Student: The target is a DUF4625 domain-containing protein from an Ignavibacteria bacterium: MRMILISFFLPLLFLSCSREKQVDFRIYDLDIYSIPIDEESTQQEVYASAKVEGFKTISENGNYKFHILLEADLITPDNKVVQSIARLDTTGVQSEKFGKYLNLEVSFILDEKYPLGKYQILLRGKDLMNNKVSEKRQEFTLD

The starting antibody Fv is: VH: EVQLQESGAELMKPGASVKISCKATGYASISNGFEWIKQRPGHSLEWIGEINPKSGTTYYNEKVKGKVTFTADASSNTAYMQLSSLTSEDSAVYYCARAAFGHVYWGQGTTLTVSS VL: DIELTQSPATLSVTPGDSVSLSCRASQSVVSNLHWYQQKSHESPRLLIKYASQSLSGIPSRFSGSGSGTDFTLSINSVETEDFGVYFCQQKLYSPSTFGGGTKLDIK

Predicted structure:
């Protein structure tokens, strides 16, 4: 009786003491901007940067590891969709635990055939450690 | 055109609390949060953390856990950083910063001096 | 936390010289490494984003290169207005971290 009570208390204590707040896998703080490829070019490189948190890490041989896929879809002013116009497949390995989030970026080139106007980026993330997904949509102006 | 204006210099006694403000003007629809950076005399820049005024999401450097509290007022586009239980180690210039339009905009810095 | 090691700590040059400033990360930050200039009593000013991306309003004599752990800021033909302290920053991993700086002095 007494030894069983100690055993039940011990697991609850460890669960309470070691349990960190779990945050769902998500993409946030999406910032979209463009810069000319060079000083004379009409082509622009579009960058989509975001924070990614809630990714799963695995522990192996004293290291922590994550694996994340980001893809961007472009929605044109006339509502055409260019799927997976940019892609980032990234991993990280280190001896310390990772911080709360990663700052990740994808980019792609728009040549002069893309009209000026309002576009959207759909940034799609996948946690390749557990297959959870998240996405974030944001408008930007090409001008 | 984006500008960040911080509150003025502060002279404080040990053990007190202080609240530093950072008001953004020039474009109100920026989605990125406000970052806070500390610079002690003779030291490099130290990232303290950030707050997104729209979501209220905050992130703190573990080194400042329990020292710093962020708040924000989305309607006035103003972020606040409160430092508590001040010591001489808190004497520094505190910057706010905000990424927007491919740039990072910085406030002018708030000098905090903590002396007995 | 990601440690950024900048070298040299001080670099003394004559206007017109070309210089290279080094930043080494304790582990790969891919290309999420940014360069700032800070003049005395001023806020930091972003010079180079994502290792090598140029910014409007920054003189073209500033350029960046590198990826992974080894990064370089190059200043072609230093001008008197360029003297100050230069910092690198990684933003891939939270918390974001800065290097110790390189002071660019007039010889």
């Amino acid at each position: 009786m007494r030894m069983i009570l100690i055993s039940f208390f011990l697991p609850l204590l460890f669960l309470s003491c070691s349990r960190e707040k779990q945050v769902d896998f998500r993409i946030y703080d999406l910032d979209i901007y463009s810069i000319p490829i060079d000083e004379e070019s009409t082509q622009q490189e579009v960058y989509a940067s975001a924070k990614v948190e809630g990714f799963k890490t695995i522990s192996e041989n004293g290291n922590y590891k994550f694996h994340i896929l980001l893809e961007a879809d472009l929605i044109t002013p006339d509502n055409k969709v260019v799927q997976s116009i940019a892609r980032l497949d990234t991993t990280g390995v280190q001896s310390e635990k990772f911080g709360k989030y990663l700052n990740l970026e994808v980019s792609f080139i728009l040549d002069e055939k893309y009209p000026l106007g309002k576009y959207q980026i759909l940034l799609r993330g996948k946690d390749l450690m557990n297959n959870k997904v998240s996405e974030k949509r944001q408008e930007f102006t090409l001008d | 055109e984006v500008q960040l204006q911080e509150s003025g210099a502060e002279l404080m006694k040990p053990g007190a609390s202080v609240k530093i403000s950072c008001k953004a003007t020039g474009y109100a629809s920026i989605s990125n949060g406000f970052e806070w950076i500390k610079q002690r005399p003779g030291h490099s820049l130290e990232w303290i953390g950030e707050i997104n005024p729209k979501s209220g999401t905050t992130y703190y450097n573990e080194k400042v856990k329990g020292k710093v509290t962020f708040t924000a007022d989305a309607s006035s586009n103003t972020a606040y950083m409160q430092l508590s239980s001040l010591t001489s180690e808190d004497s520094a210039v505190y910057y706010c910063a905000r990424a927007a339009f491919g740039h990072v905009y910085w406030g002018q810095g708030t000098t905090l001096t903590v002396s007995s | 936390d990601i440690e950024l090691t900048q070298s040299p700590a001080t670099l003394s040059v004559t206007p017109g010289d070309s210089v290279s400033l080094s930043c080494r990360a304790s582990q790969s930050v891919v290309s999420n490494l940014h360069w700032y200039q800070q003049k005395s009593h001023e806020s930091p000013r972003l010079l180079i984003k994502y290792a090598s991306q140029s910014l409007s309003g920054i003189p073209s004599r500033f350029s960046g290169s590198g990826s992974g752990t080894d990064f370089t800021l190059s200043i072609n033909s230093v001008e008197t207005e360029d003297f100050g302290v230069y910092f690198c920053q990684q933003k891939l991993y939270s918390p974001s971290t800065f290097g110790g700086g390189t002071k660019l002095d007039i010889k």

Tutor: All structures and binding outcomes here are computed from models of the complex, and none is measured.

Student: Numbering each chain sequentially, what happens with VL L92F and S94R?

Tutor: This candidate is far inferior by the score, so the start remains the reference. Originally, VL Leu92 makes a backbone hydrogen bond with target Asn103, while VL Ser94 bonds to the backbone of target Lys100 and Tyr101. The mutant cannot be placed reliably, so its contacts are unknown. The larger side chains may crowd this close approach, but neither can be blamed alone.

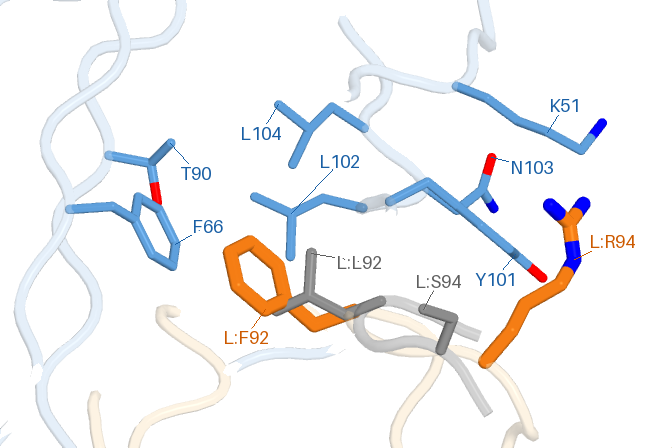
VL L92F and S94R, with old side chains gray and new ones orange, near target Tyr101, Leu102 and Asn103 in blue. Dashes in these pictures mark polar contacts in a single prediction; the text counts only contacts that most of the models share.

Student: What about VL S94T alone?

Tutor: It is predicted to bind more weakly and is dropped. Threonine still rests against target Tyr101 and bonds to its backbone, but loses the main-chain pairing with it and the bond to target Lys100. A branched side chain may fit poorly where the two backbones meet.

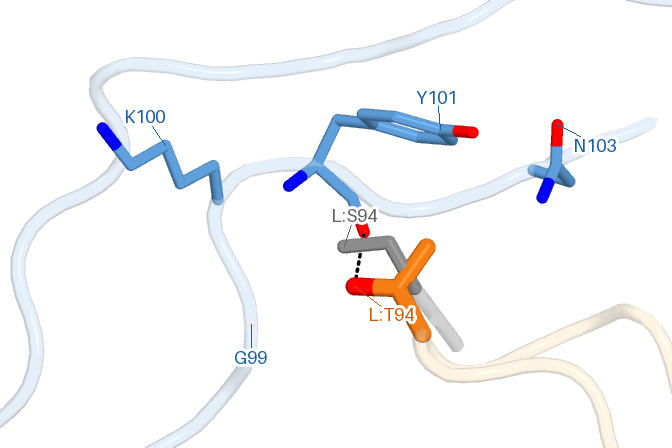
VL S94T beside target Lys100, Tyr101 and Asn103.

Student: How does VH G33K with VL L92T fare?

Tutor: It is superior by the score and becomes the reference. VH Gly33 hardly reaches target Asp29, whereas lysine forms a salt bridge with it and lies against target Asp31. That acidic pair plausibly suits a positive charge, despite target Lys51 nearby. VL Thr92 keeps the backbone bond to target Asn103. The pose also shifts, bringing VH Ser29 into a backbone bond with target Ser34 and separating VH Glu50 from target Tyr101. This comparison cannot divide the credit between the mutations.

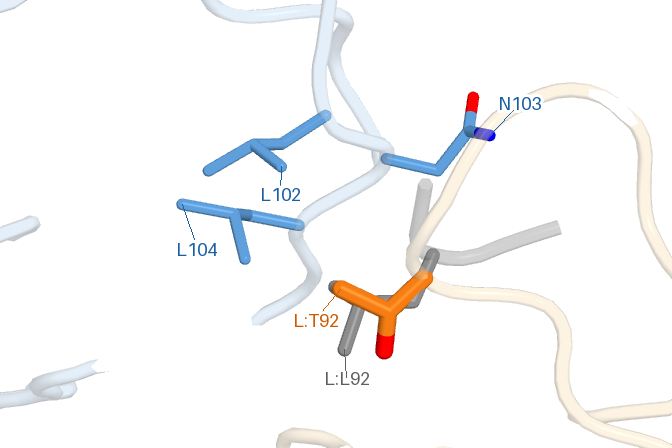
VL L92T beside target Leu102, Asn103 and Leu104.

Student: And VL Y93D?

Tutor: Predicted binding is much weaker, so tyrosine stays. Its ring lies against target Leu102, while aspartate only grazes target Tyr101. The pose moves, and VH loses contacts with target Tyr33 and Ser34. A short, charged side chain is probably a poor partner for the nonpolar leucine.

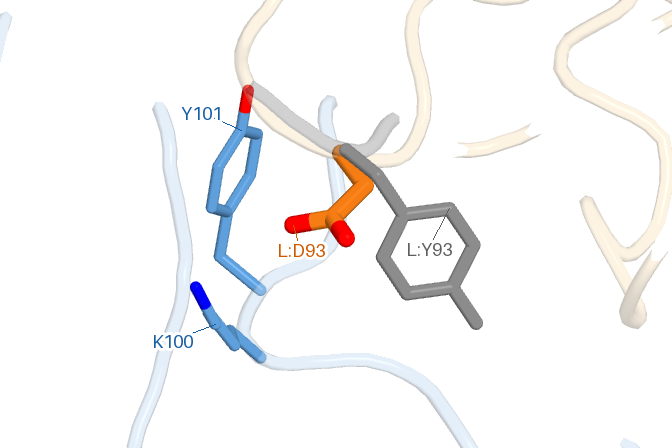
VL Y93D near target Lys100 and Tyr101, with the old binder overlaid on the new pose.

Student: What comes of VH A100P with VL S94G?

Tutor: This candidate is predicted to bind more tightly, and both mutations enter the reference. VH Ala100 touches target Tyr33, and proline extends that contact to target Ile35. VL Gly94 gives up serine's packing against target Tyr101 but pairs with it backbone to backbone. Better nonpolar coverage, an easier backbone approach or both could account for the gain.

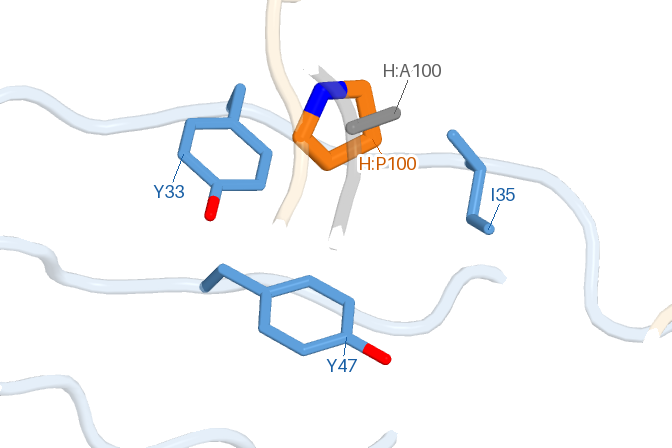
VH A100P beside target Tyr33, Ile35 and Tyr47.

Student: How about VH Y105K with VL P95Q?

Tutor: By the score it is far inferior, and neither is kept. VH Tyr105 brushes target Ile35, while lysine finds no stable partner. VL residue 95 makes only glancing contact either way. Elsewhere, VH Pro100 loses target Ile35 and VH Phe101 loses target Tyr47. One or both original residues may therefore help hold the binding loops in position.

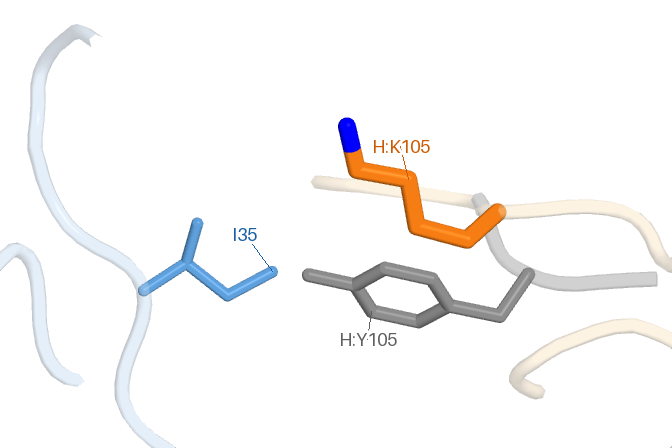
VH Y105K near target Ile35.

Student: What do VH K33R and VL P95G do?

Tutor: The score is essentially unchanged, and so is the reference. Arginine retains the salt bridge to target Asp29, adds one to target Asp31, and bonds to the backbone of target Asp29 and Ser49. VL Gly95, like proline, only skims the target. The extra bonds bring no net benefit. Glycine might offset them by loosening its loop, but the contacts do not settle that.

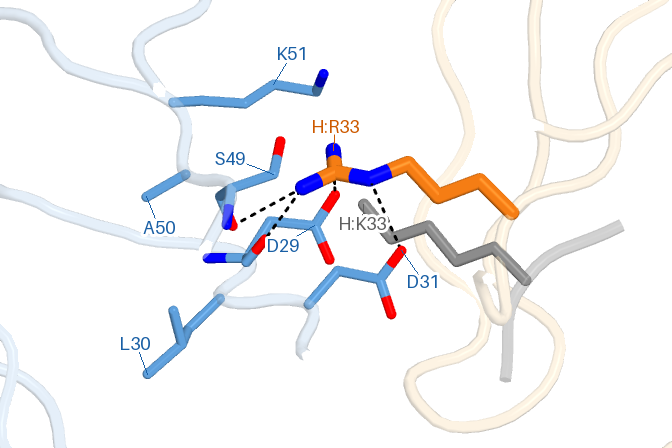
VH K33R among target Asp29, Asp31, Ser49 and Lys51.

Student: And VH F101G?

Tutor: It is predicted to bind more weakly, so phenylalanine remains. The ring sits against target Ile35 and Tyr47, whereas glycine has only faint contact with target Tyr33 and Glu105. Uncovering that hydrophobic patch is the likely cost.

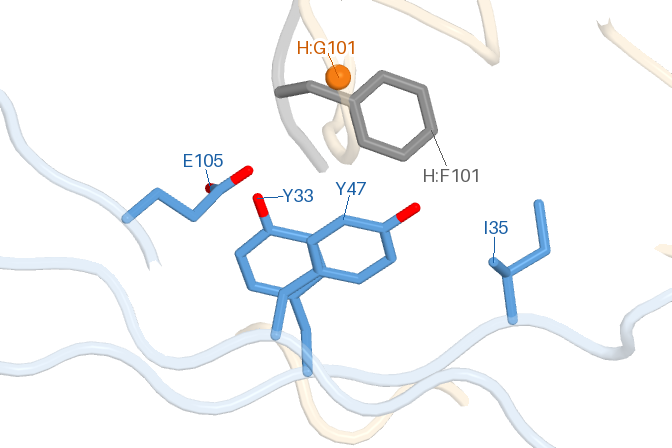
VH F101G with target Tyr33, Ile35, Tyr47 and Glu105.

Student: What is the result of VH S31D?

Tutor: It is about level by the score and is not adopted. Serine bonds to target Asp31 and touches target Tyr33, while aspartate scarcely reaches target Asp31. Neighbouring VH Asn32 gains contacts with target Ile32 and Tyr33, which may compensate.

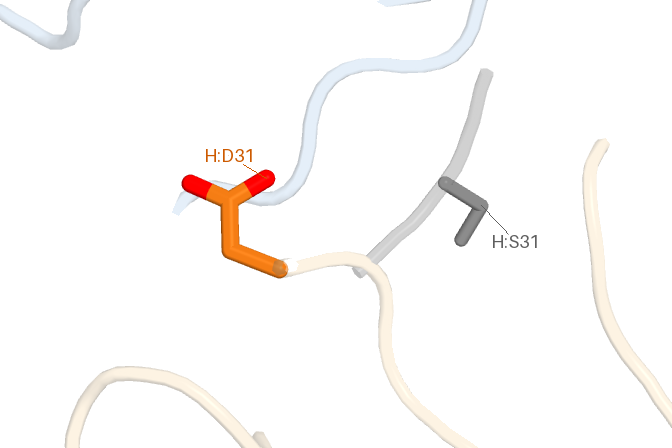
VH S31D, with the old binder overlaid on the new pose and no target residue close enough to draw.

Student: What about VH S31A together with VL Q27E?

Tutor: Predicted binding is much the same, and the reference stands. Alanine keeps the contact with target Tyr33 but lacks the hydroxyl to bond with target Asp31. VL Glu27 preserves glutamine's hydrogen bonds to target Ser95, and its packing moves from target Gln94 to Ser95. The VH Ser31 hydrogen bond again looks dispensable.

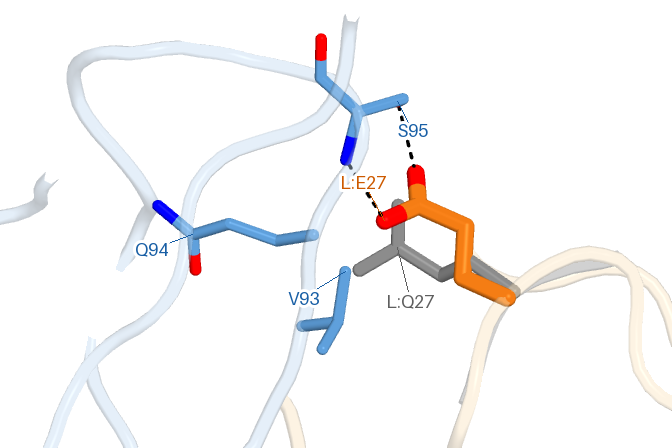
VL Q27E beside target Val93, Gln94 and Ser95.

Student: How does VH P100F compare?

Tutor: It is far inferior by the score, so proline is retained. Proline meets both target Tyr33 and Ile35, but phenylalanine meets only Ile35. Target Tyr47 also loses its contacts with VH Phe101 and VL Lys49. The site seems to suit a compact residue, as with alanine or proline, and hydrophobicity alone is not enough.

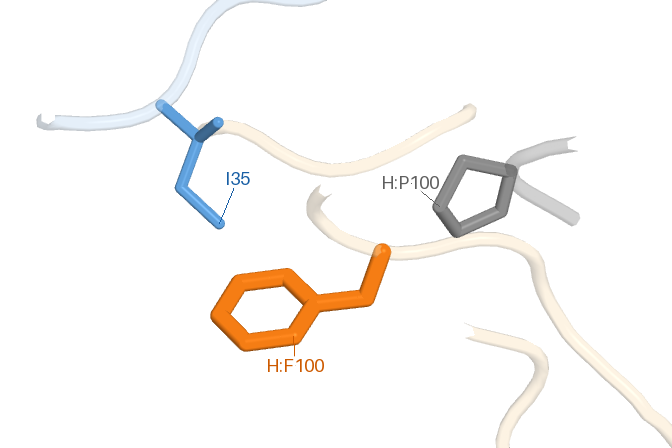
VH P100F near target Ile35, with the old binder overlaid on the new pose.

Student: And VL Y93P with G94S?

Tutor: The pair is predicted to bind much more weakly and is discarded. VL Tyr93 bonds to target Gln94 and lies against both it and target Leu102, while proline merely brushes Gln94. VL Ser94 still bonds to target Tyr101, though no longer backbone to backbone. Given the VL Y93D result, losing the ring is a reasonable suspect, but the two mutations are not separated here.

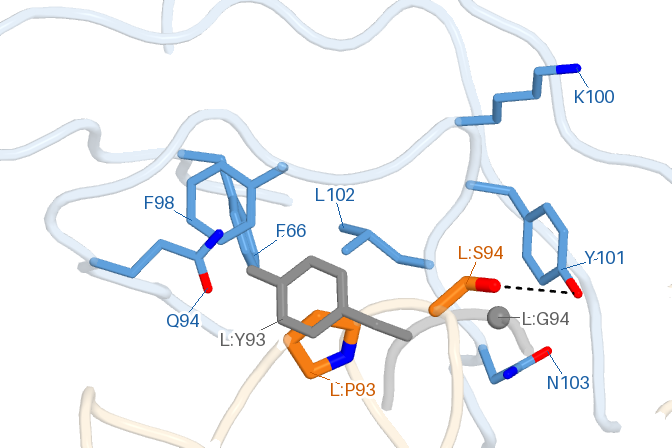
VL Y93P and G94S near target Gln94, Tyr101 and Leu102.

Student: What happens with VL T92L?

Tutor: This candidate is superior by the score and becomes the reference. Both residues make the backbone bond to target Asn103, but leucine also nestles against target Leu102, probably a useful hydrophobic contact. Since this restores the starting residue, VH G33K likely drove the earlier paired gain, although the surrounding design has since changed.

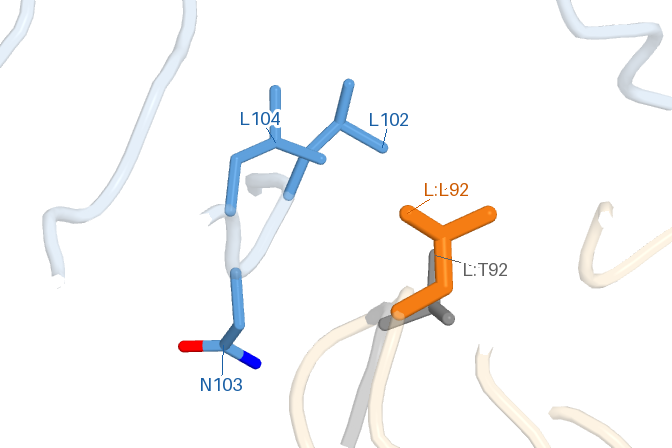
VL T92L beside target Leu102, Asn103 and Leu104.

Student: And VH S31N?

Tutor: It is predicted to bind about equally well, so serine stays. In this reference, serine only grazes target Ile32 and Tyr33, and asparagine is similarly marginal beside target Asp31 and Gln138. VH Ile30 loses its packing against target Ile32, Tyr33 and Phe140, and the contacts do not explain why that costs so little.

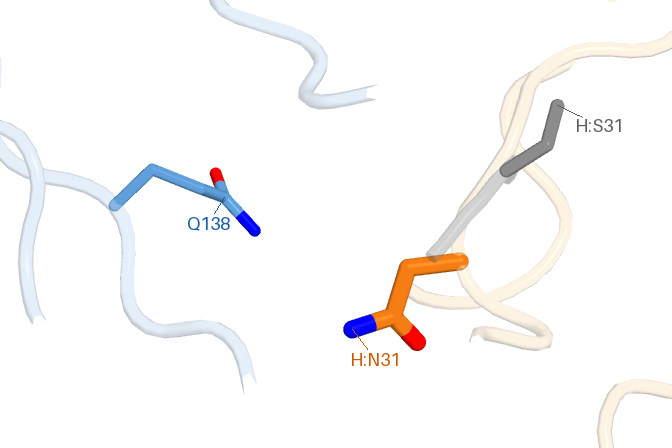
VH S31N near target Gln138, with the old binder overlaid on the new pose.

Student: Which design is best overall?

Tutor: The one carrying VH G33K, VH A100P and VL S94G, with VL Leu92 restored. It is far superior to the start by the score, and its interface is modelled with confidence: VH: EVQLQESGAELMKPGASVKISCKATGYASISNKFEWIKQRPGHSLEWIGEINPKSGTTYYNEKVKGKVTFTADASSNTAYMQLSSLTSEDSAVYYCARAPFGHVYWGQGTTLTVSS VL: DIELTQSPATLSVTPGDSVSLSCRASQSVVSNLHWYQQKSHESPRLLIKYASQSLSGIPSRFSGSGSGTDFTLSINSVETEDFGVYFCQQKLYGPSTFGGGTKLDIK

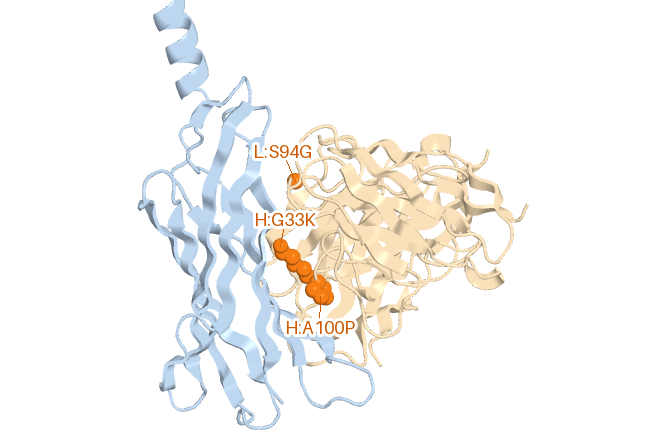
The whole final complex, with the target pale blue, the binder pale orange and side chains that differ from the start as orange spheres.

Student: So what does this target want from a binder?

Tutor: The predictions favor contact in three areas. Target Asp29 and Asp31 appear to suit a positive side chain at VH 33. The patch of target Tyr33, Ile35 and Tyr47 favors a compact proline at VH 100 beside an aromatic ring at VH 101, perhaps supported by VH Tyr105. Along the target strand from Tyr101 to Asn103, the models favor backbone pairing, with leucine at VL 92 and tyrosine at VL 93 covering target Leu102, and a very small residue at VL 94.

They disfavor bulk at VH 100, branching at VL 94 and removal of the rings at VH 101 or VL 93. The pairs VL L92F with S94R and VH Y105K with VL P95Q also fare badly. VH 31 tolerates the mutations tried, with no predicted gain.